Researcher: The target is a DUF3303 domain-containing protein from Mycobacteriales.

Target sequence: MKYVITWTVREGGSAAENEEAARRSLEVFARWTPAEGANFHQFLGRLDGTGGFAFVEADDPNDILDGPTKFGPFFEFHVYPVADIAVTTEAAQHAVEFRGSIS

Starting nanobody: QVQLVESGGALVQPGGSLRLSCAASGFSDSTLVWRWYRQAPGKEREWVAYIFASFGYTSYEDSVKGRFTISRDDARNTVYLQMNSLKPEDTAVYYCAKLYLDDDNDLKLSWGQGTQVTVSS

Co-folded model of the target and the binder:
Amino acid sequence: MKYVITWTVREGGSAAENEEAARRSLEVFARWTPAEGANFHQFLGRLDGTGGFAFVEADDPNDILDGPTKFGPFFEFHVYPVADIAVTTEAAQHAVEFRGSIS
Amino acid sequence: QVQLVESGGALVQPGGSLRLSCAASGFSDSTLVWRWYRQAPGKEREWVAYIFASFGYTSYEDSVKGRFTISRDDARNTVYLQMNSLKPEDTAVYYCAKLYLDDDNDLKLSWGQGTQVTVSS
């Protein structure tokens, strides 16, 4: 299955607390091993420094959960199951046809 | 995918020194972090050191701090571990690992096959 994962730094605390959280998150990243079943594509950071994005393929939901749980103290994560745009476009077209057939 | 080859493991007496090397081969890539791990007989693999490739920031596991030094040569796509004041407790298979982005910007982790370090009199 395909997923878009986004994360943003958790707000709150003093400047000193935010600096420590940032330092700690880099230490976790320096030692993090991505789940073997997760294929990360387009692993990107936001230019405003507030978070990032990844496009991830995995068959096991536990492989998707790995990053959000290990980095959860530092980032708020959002996980969006997705499909190729052709799939969603085709579904939308069929729905238009269905609605037209009942009018 | 990048292949990693460690070298430099040997038998050495307590107090001795060794320098491990790990050379990466493959297509051009963007290294994020180089790491060394070790695994003693009957124990789980443990982290030893890392170096961020872009800024050269390093960190070490407490038991090796002050004795081991991680460094890199970006032009040769190689990471090193200088091990001084070796103790019998340092006996292990040493593995390098590389977290990197490939030319499609996909996140990859590669491991070496390991090199044996034995410290005994």

Modeller: All structures and binding outcomes here are computed predictions, not measurements.

Researcher: Numbering each chain sequentially, what do N105I and D106Q do in the nanobody's CDR3?

Modeller: Predicted affinity is lower. N105 hydrogen-bonds to the backbone of target strand residues Q42 and F43, whereas isoleucine only grazes the strand. Q106 rests against target F40 and H41 but lacks the aspartate's hydrogen bond to H41. Binder D104 also loses its backbone bond to target Q42.

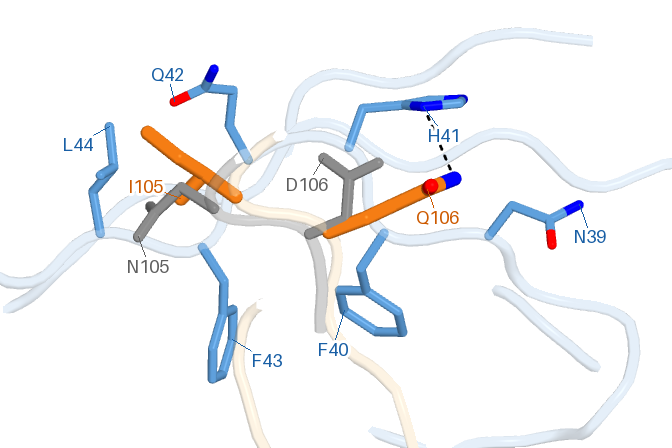
N105I and D106Q beside target N39 to L44, with old side chains gray, new ones orange and target residues blue. The close-ups each come from a single predicted structure, whose polar contacts are dashed; the description keeps to bonds found in a majority of the models.

Researcher: What about N105G and D106A at the same positions?

Modeller: This candidate ranks higher and becomes the parent sequence. G105 only brushes the strand, and A106 lies against target H41 without the aspartate's hydrogen bond. Lost bonds don't explain a gain, though small residues may let the loop settle more easily.

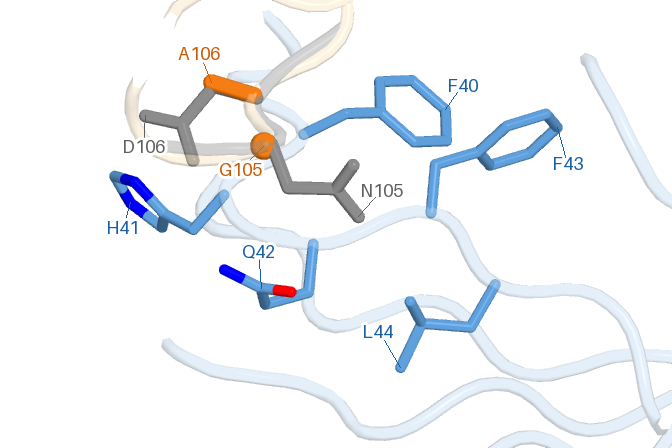
N105G and D106A beside target F40 to L44.

Researcher: How does F52A in CDR2 fare with L107D in CDR3?

Modeller: It is a far poorer predicted binder, with no reliable placement on the target. In the parent, F52 covers target helix residues L26, F29 and A30, while L107 sits among target W32, F40 and F43. Shrinking one hydrophobic side chain and putting a charge among aromatic rings could both be costly.

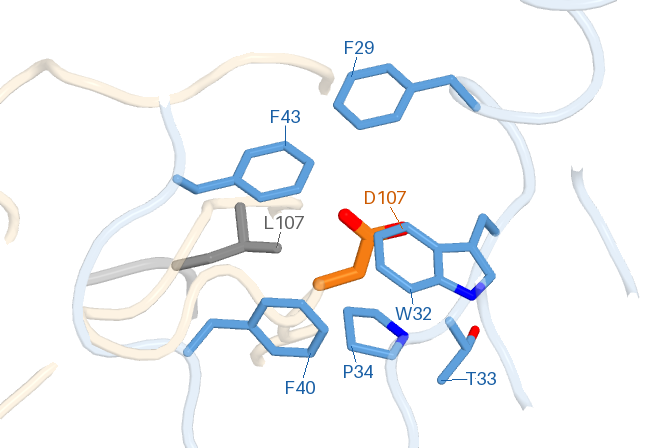
L107D overlaid on the parent's pose, near target W32, P34, F40 and F43.

Researcher: And L99T with L107M, both in CDR3?

Modeller: The pair is expected to reduce affinity. M107 keeps the leucine's contacts and adds target F29 and P34. Those are the residues L99 leans on, but the shorter, polar T99 scarcely reaches F29. Binder Y50 gains contact with target E27, while binder R35 loses its bond to the target's F29 backbone.

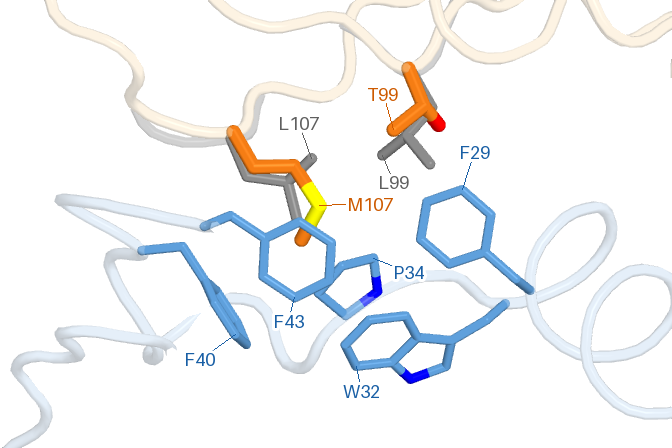
L107M and L99T with target F29, W32, P34, F40 and F43.

Researcher: What happens with R35L in CDR1 and L109T in CDR3?

Modeller: Predicted affinity is much lower. R35 donates hydrogen bonds to the backbone of target F29, A30 and W32, at the end of the helix. Leucine still touches target R31 but cannot make those bonds, which probably matters. T109 keeps the contact with target T33. Elsewhere, binder Y50 gains target E27, but A106 leaves target H41 and L107 loses its backbone bond to target F40.

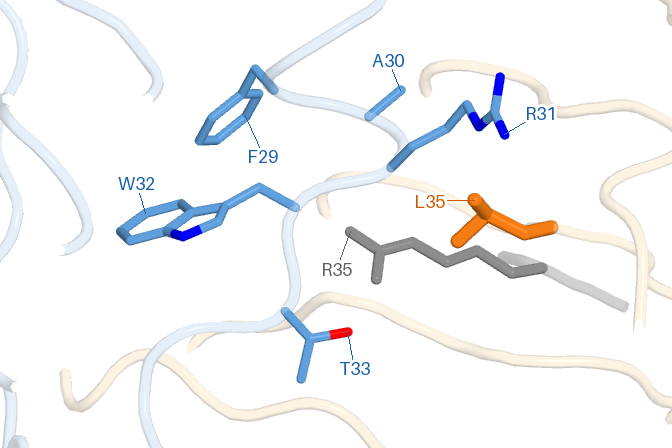
R35L beside target F29 to T33.

Researcher: Suppose we combine R35Y, L99I and G105H.

Modeller: That ranks far lower, and no dependable complex emerges. It replaces the arginine that bonds to the helix end, reshapes the side chain facing target F29 and P34, and adds bulk beside the strand. Their effects can't be separated.

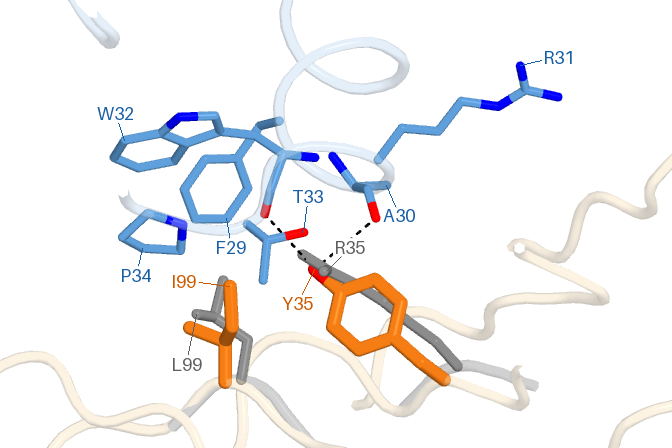
R35Y and L99I with target F29 to P34.

Researcher: What of Y50K in CDR2, together with L107F and L109M?

Modeller: These are expected to reduce affinity sharply, and the binding geometry is uncertain. In the parent, Y50 lies against target A30 and R31, L107 meets the target's aromatic cluster, and L109 touches target T33. Lysine might be repelled by R31, and phenylalanine might crowd the cluster.

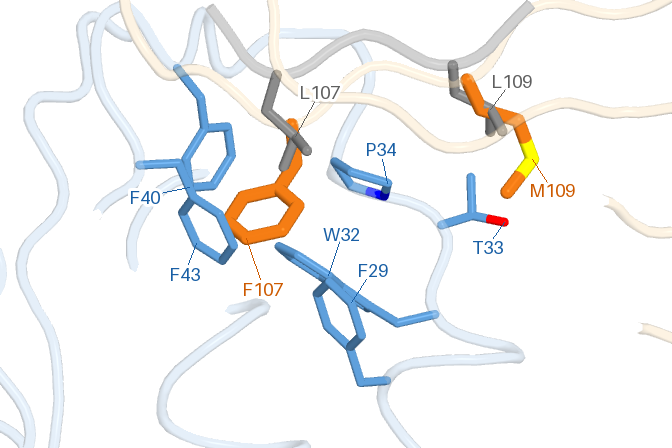
L107F and L109M overlaid on the parent's pose, near target W32, T33, F40 and F43.

Researcher: How do R35Q, Y50I and F52M compare with the parent?

Modeller: They give a poorer predicted binder. Of the arginine's backbone bonds, Q35 keeps only the one to target A30. I50 loses target R31 and M52 loses target F29, though both still touch A30. Binder Y57 gains packing and a hydrogen bond with target E27, apparently too little to offset the thinner coverage of the helix.

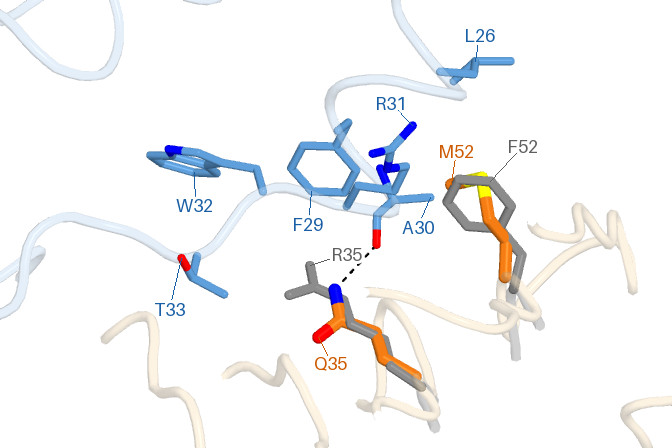
R35Q and F52M with target L26 and F29 to T33.

Researcher: And Y57K in CDR2, with L99V and D104L in CDR3?

Modeller: The candidate ranks lower. Y57 only skims target E27, and lysine finds no stable partner. Valine seems too short to reach target F29 and P34 as L99 does. L104 keeps the bond to target Q42, which uses the binder's backbone. Binder R35 gains a bond to target T33, while L107 loses target W32.

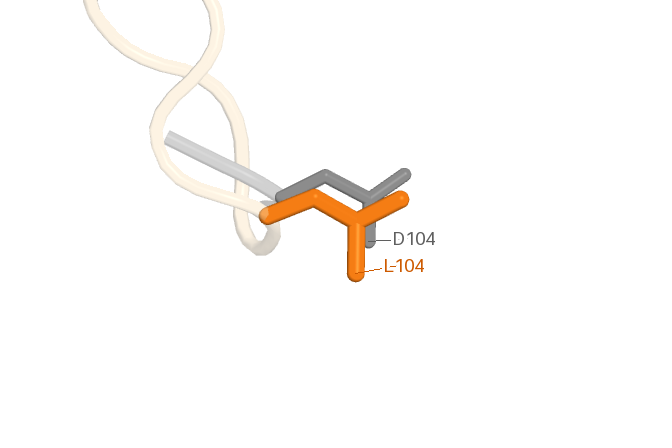
D104L, with no target residue close enough to be drawn.

Researcher: What if L99V is paired with R35Y?

Modeller: Predicted affinity is far lower, with no trustworthy pose. The previous candidate still docks with V99, so suspicion falls on Y35, whose ring cannot reproduce arginine's bonds to the helix end. The comparison doesn't isolate it, though.

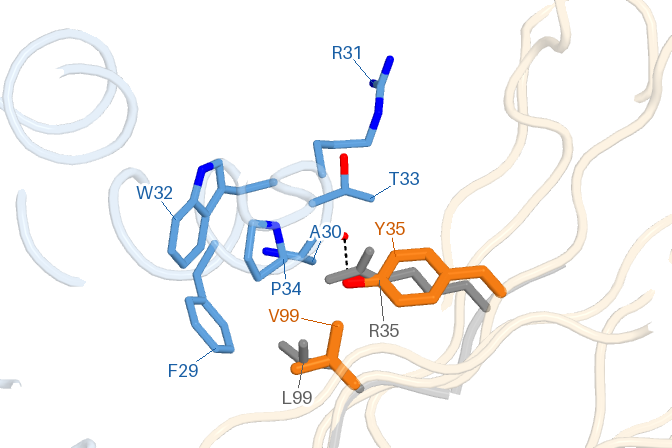
R35Y and L99V with target F29 to P34.

Researcher: And R35W with G105Y?

Modeller: This is a much poorer predicted binder, again without a convincing pose. Tryptophan replaces arginine's flexible hydrogen-bond donor with a rigid ring system, and tyrosine adds bulk where glycine skirts target H41 to F43. Either could disturb the fit.

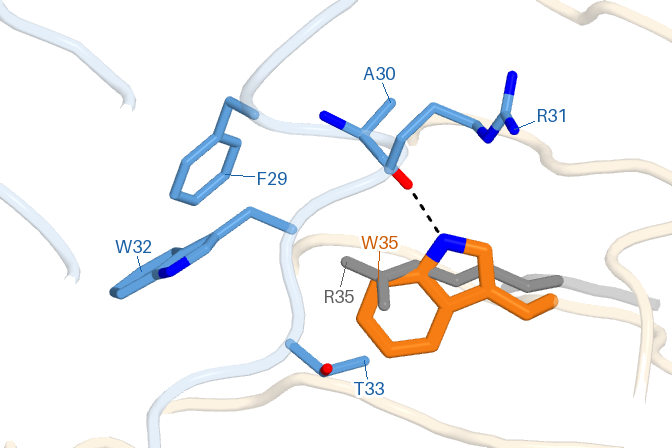
R35W beside target F29 to T33.

Researcher: What do Y50D and D104N do?

Modeller: They are expected to reduce affinity. D50 touches target A30 but loses the tyrosine's contact with R31, suggesting that a broad ring serves better there than an opposite charge. N104 retains the backbone bond to target Q42. Binder R35 gains a bond to target T33 and L101 gains contact with target F43, evidently without compensating.

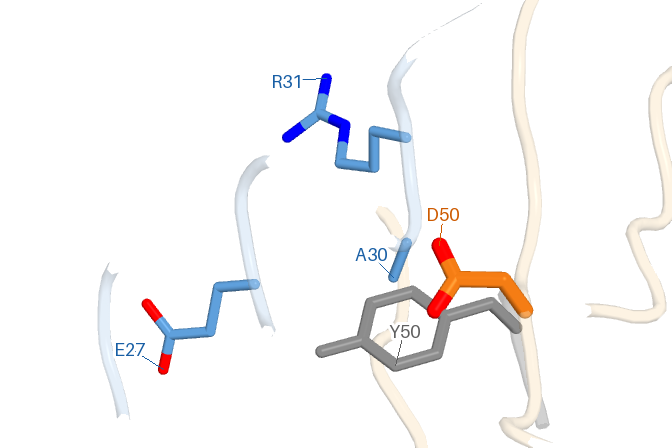
Y50D with target E27, A30 and R31.

Researcher: How about V33I in CDR1, with F52W and D104T?

Modeller: Predicted affinity is about the same, so the parent sequence stays. I33 adds target F29 to valine's contact with A30. W52 covers the same helix residues as phenylalanine, and T104 keeps the backbone bond to target Q42. The extra bulk appears tolerated.

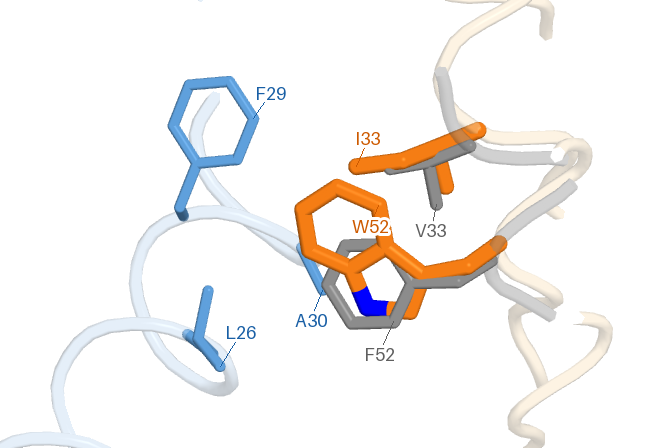
F52W and V33I with target L26, F29 and A30.

Researcher: And F52Y with D104G?

Modeller: This is a better predicted binder, and both mutations carry forward. Y52 preserves the ring's contacts with target L26, F29 and A30, and its hydroxyl adds hydrogen bonds to the backbone of L26 and A30. G104 still bonds to target Q42 through its backbone. The hydroxyl is a plausible cause, but glycine's flexibility may contribute.

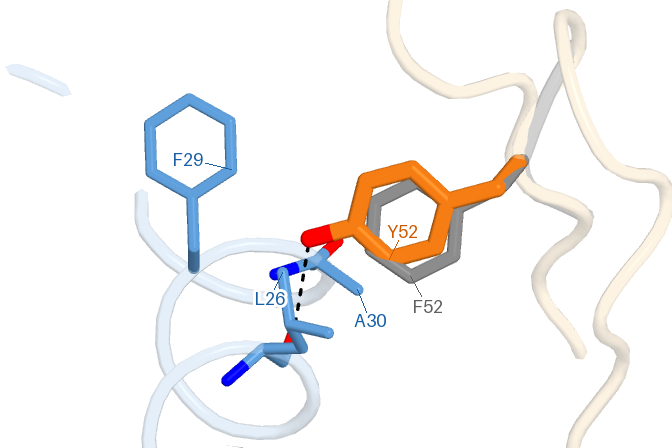
F52Y with target L26, F29 and A30.

Researcher: What follows from L101F and G104R in CDR3?

Modeller: The candidate ranks far lower. F101 rests on target F43, which leucine hardly reaches, but R104 loses the backbone bond to target Q42, and binder A106 loses target H41. The loop may be displaced from the strand by either larger residue.

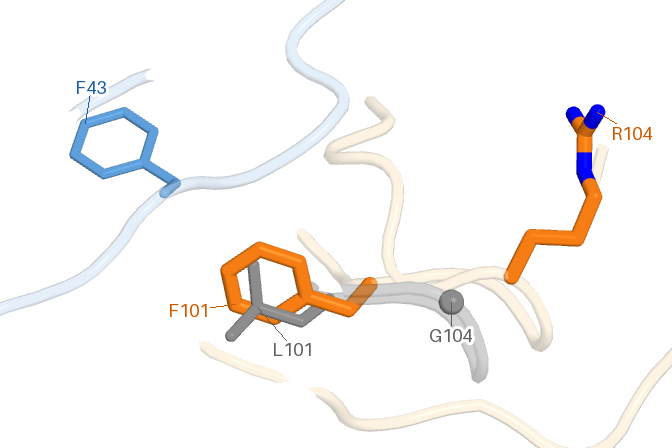
G104R and L101F with target F43.

Researcher: How do Y57E, L99F and D103S fare?

Modeller: Predicted affinity is higher, making this the new parent sequence. F99 keeps leucine's contacts with target F29 and P34 and adds W32, which binder L107 gives up. An aromatic ring plausibly fills this hydrophobic patch better. E57 loses tyrosine's faint contacts with target R23 and E27, and CDR3 position 103 has no lasting contact before or after, but either could help indirectly.

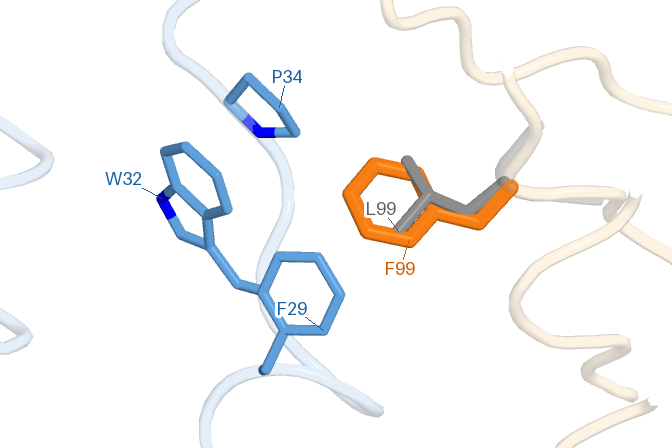
L99F with target F29, W32 and P34.

Researcher: And A106F with L109E?

Modeller: That pair is expected to reduce affinity. F106 touches target N39 and H41 but loses alanine's backbone pairing with H41, and binder G104 loses its bond to target Q42. E109 trades packing against target T33 for a hydrogen bond to it. The weakened strand pairing may outweigh the new contacts.

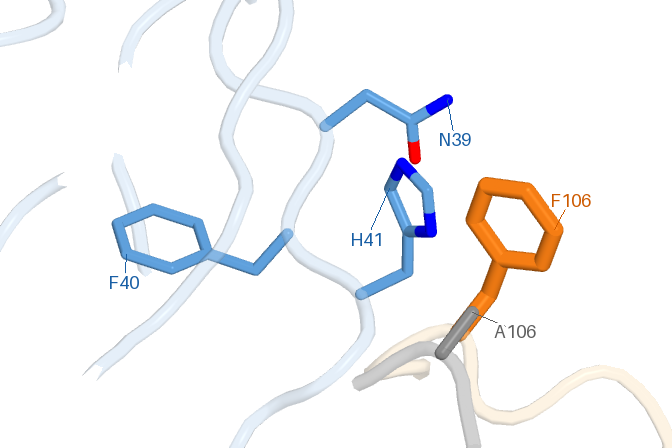
A106F with target N39, F40 and H41.

Researcher: Which candidate is best overall?

Modeller: The one carrying F52Y, Y57E, L99F, D103S, D104G, N105G and D106A. It ranks far higher than the starting nanobody, and its interface is predicted with confidence.

Final sequence: QVQLVESGGALVQPGGSLRLSCAASGFSDSTLVWRWYRQAPGKEREWVAYIYASFGETSYEDSVKGRFTISRDDARNTVYLQMNSLKPEDTAVYYCAKFYLDSGGALKLSWGQGTQVTVSS

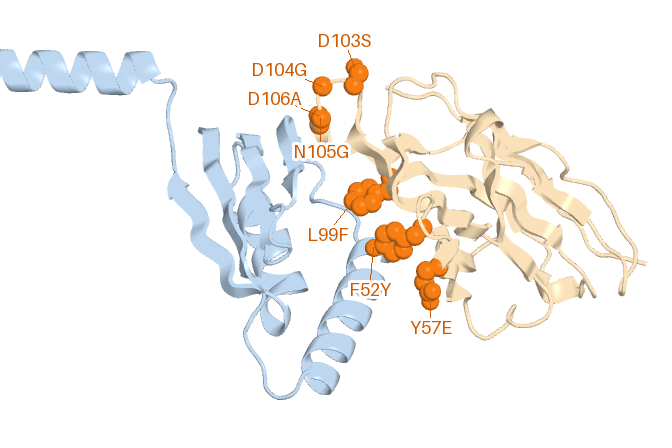
The whole final complex, with the target pale blue, the binder pale orange and side chains that differ from the start as orange spheres.

Researcher: What does this target want from a binder?

Modeller: The mutations come in groups, so preferences at single positions are inferences. At the target helix, the predictions favor arginine at binder position 35, bonding to the backbone of target A30 and W32. They also favor tyrosine at 50, against target A30 and R31, and an aromatic residue at 52, especially tyrosine, which bonds to the target's L26 backbone.

In CDR3, they favor phenylalanine at 99 against target F29, W32 and P34, leucine at 107 against target F40 and F43, and leucine at 109 against target T33. Small residues suit positions 104 to 106, with the backbone of binder G104, A106 and L107 bonding to target Q42, H41 and F40, respectively.

The predictions disfavor replacing binder R35, removing the rings at 50 and 52, shortening 99, putting a charge at 107, or adding loop bulk that costs backbone bonds to the target strand.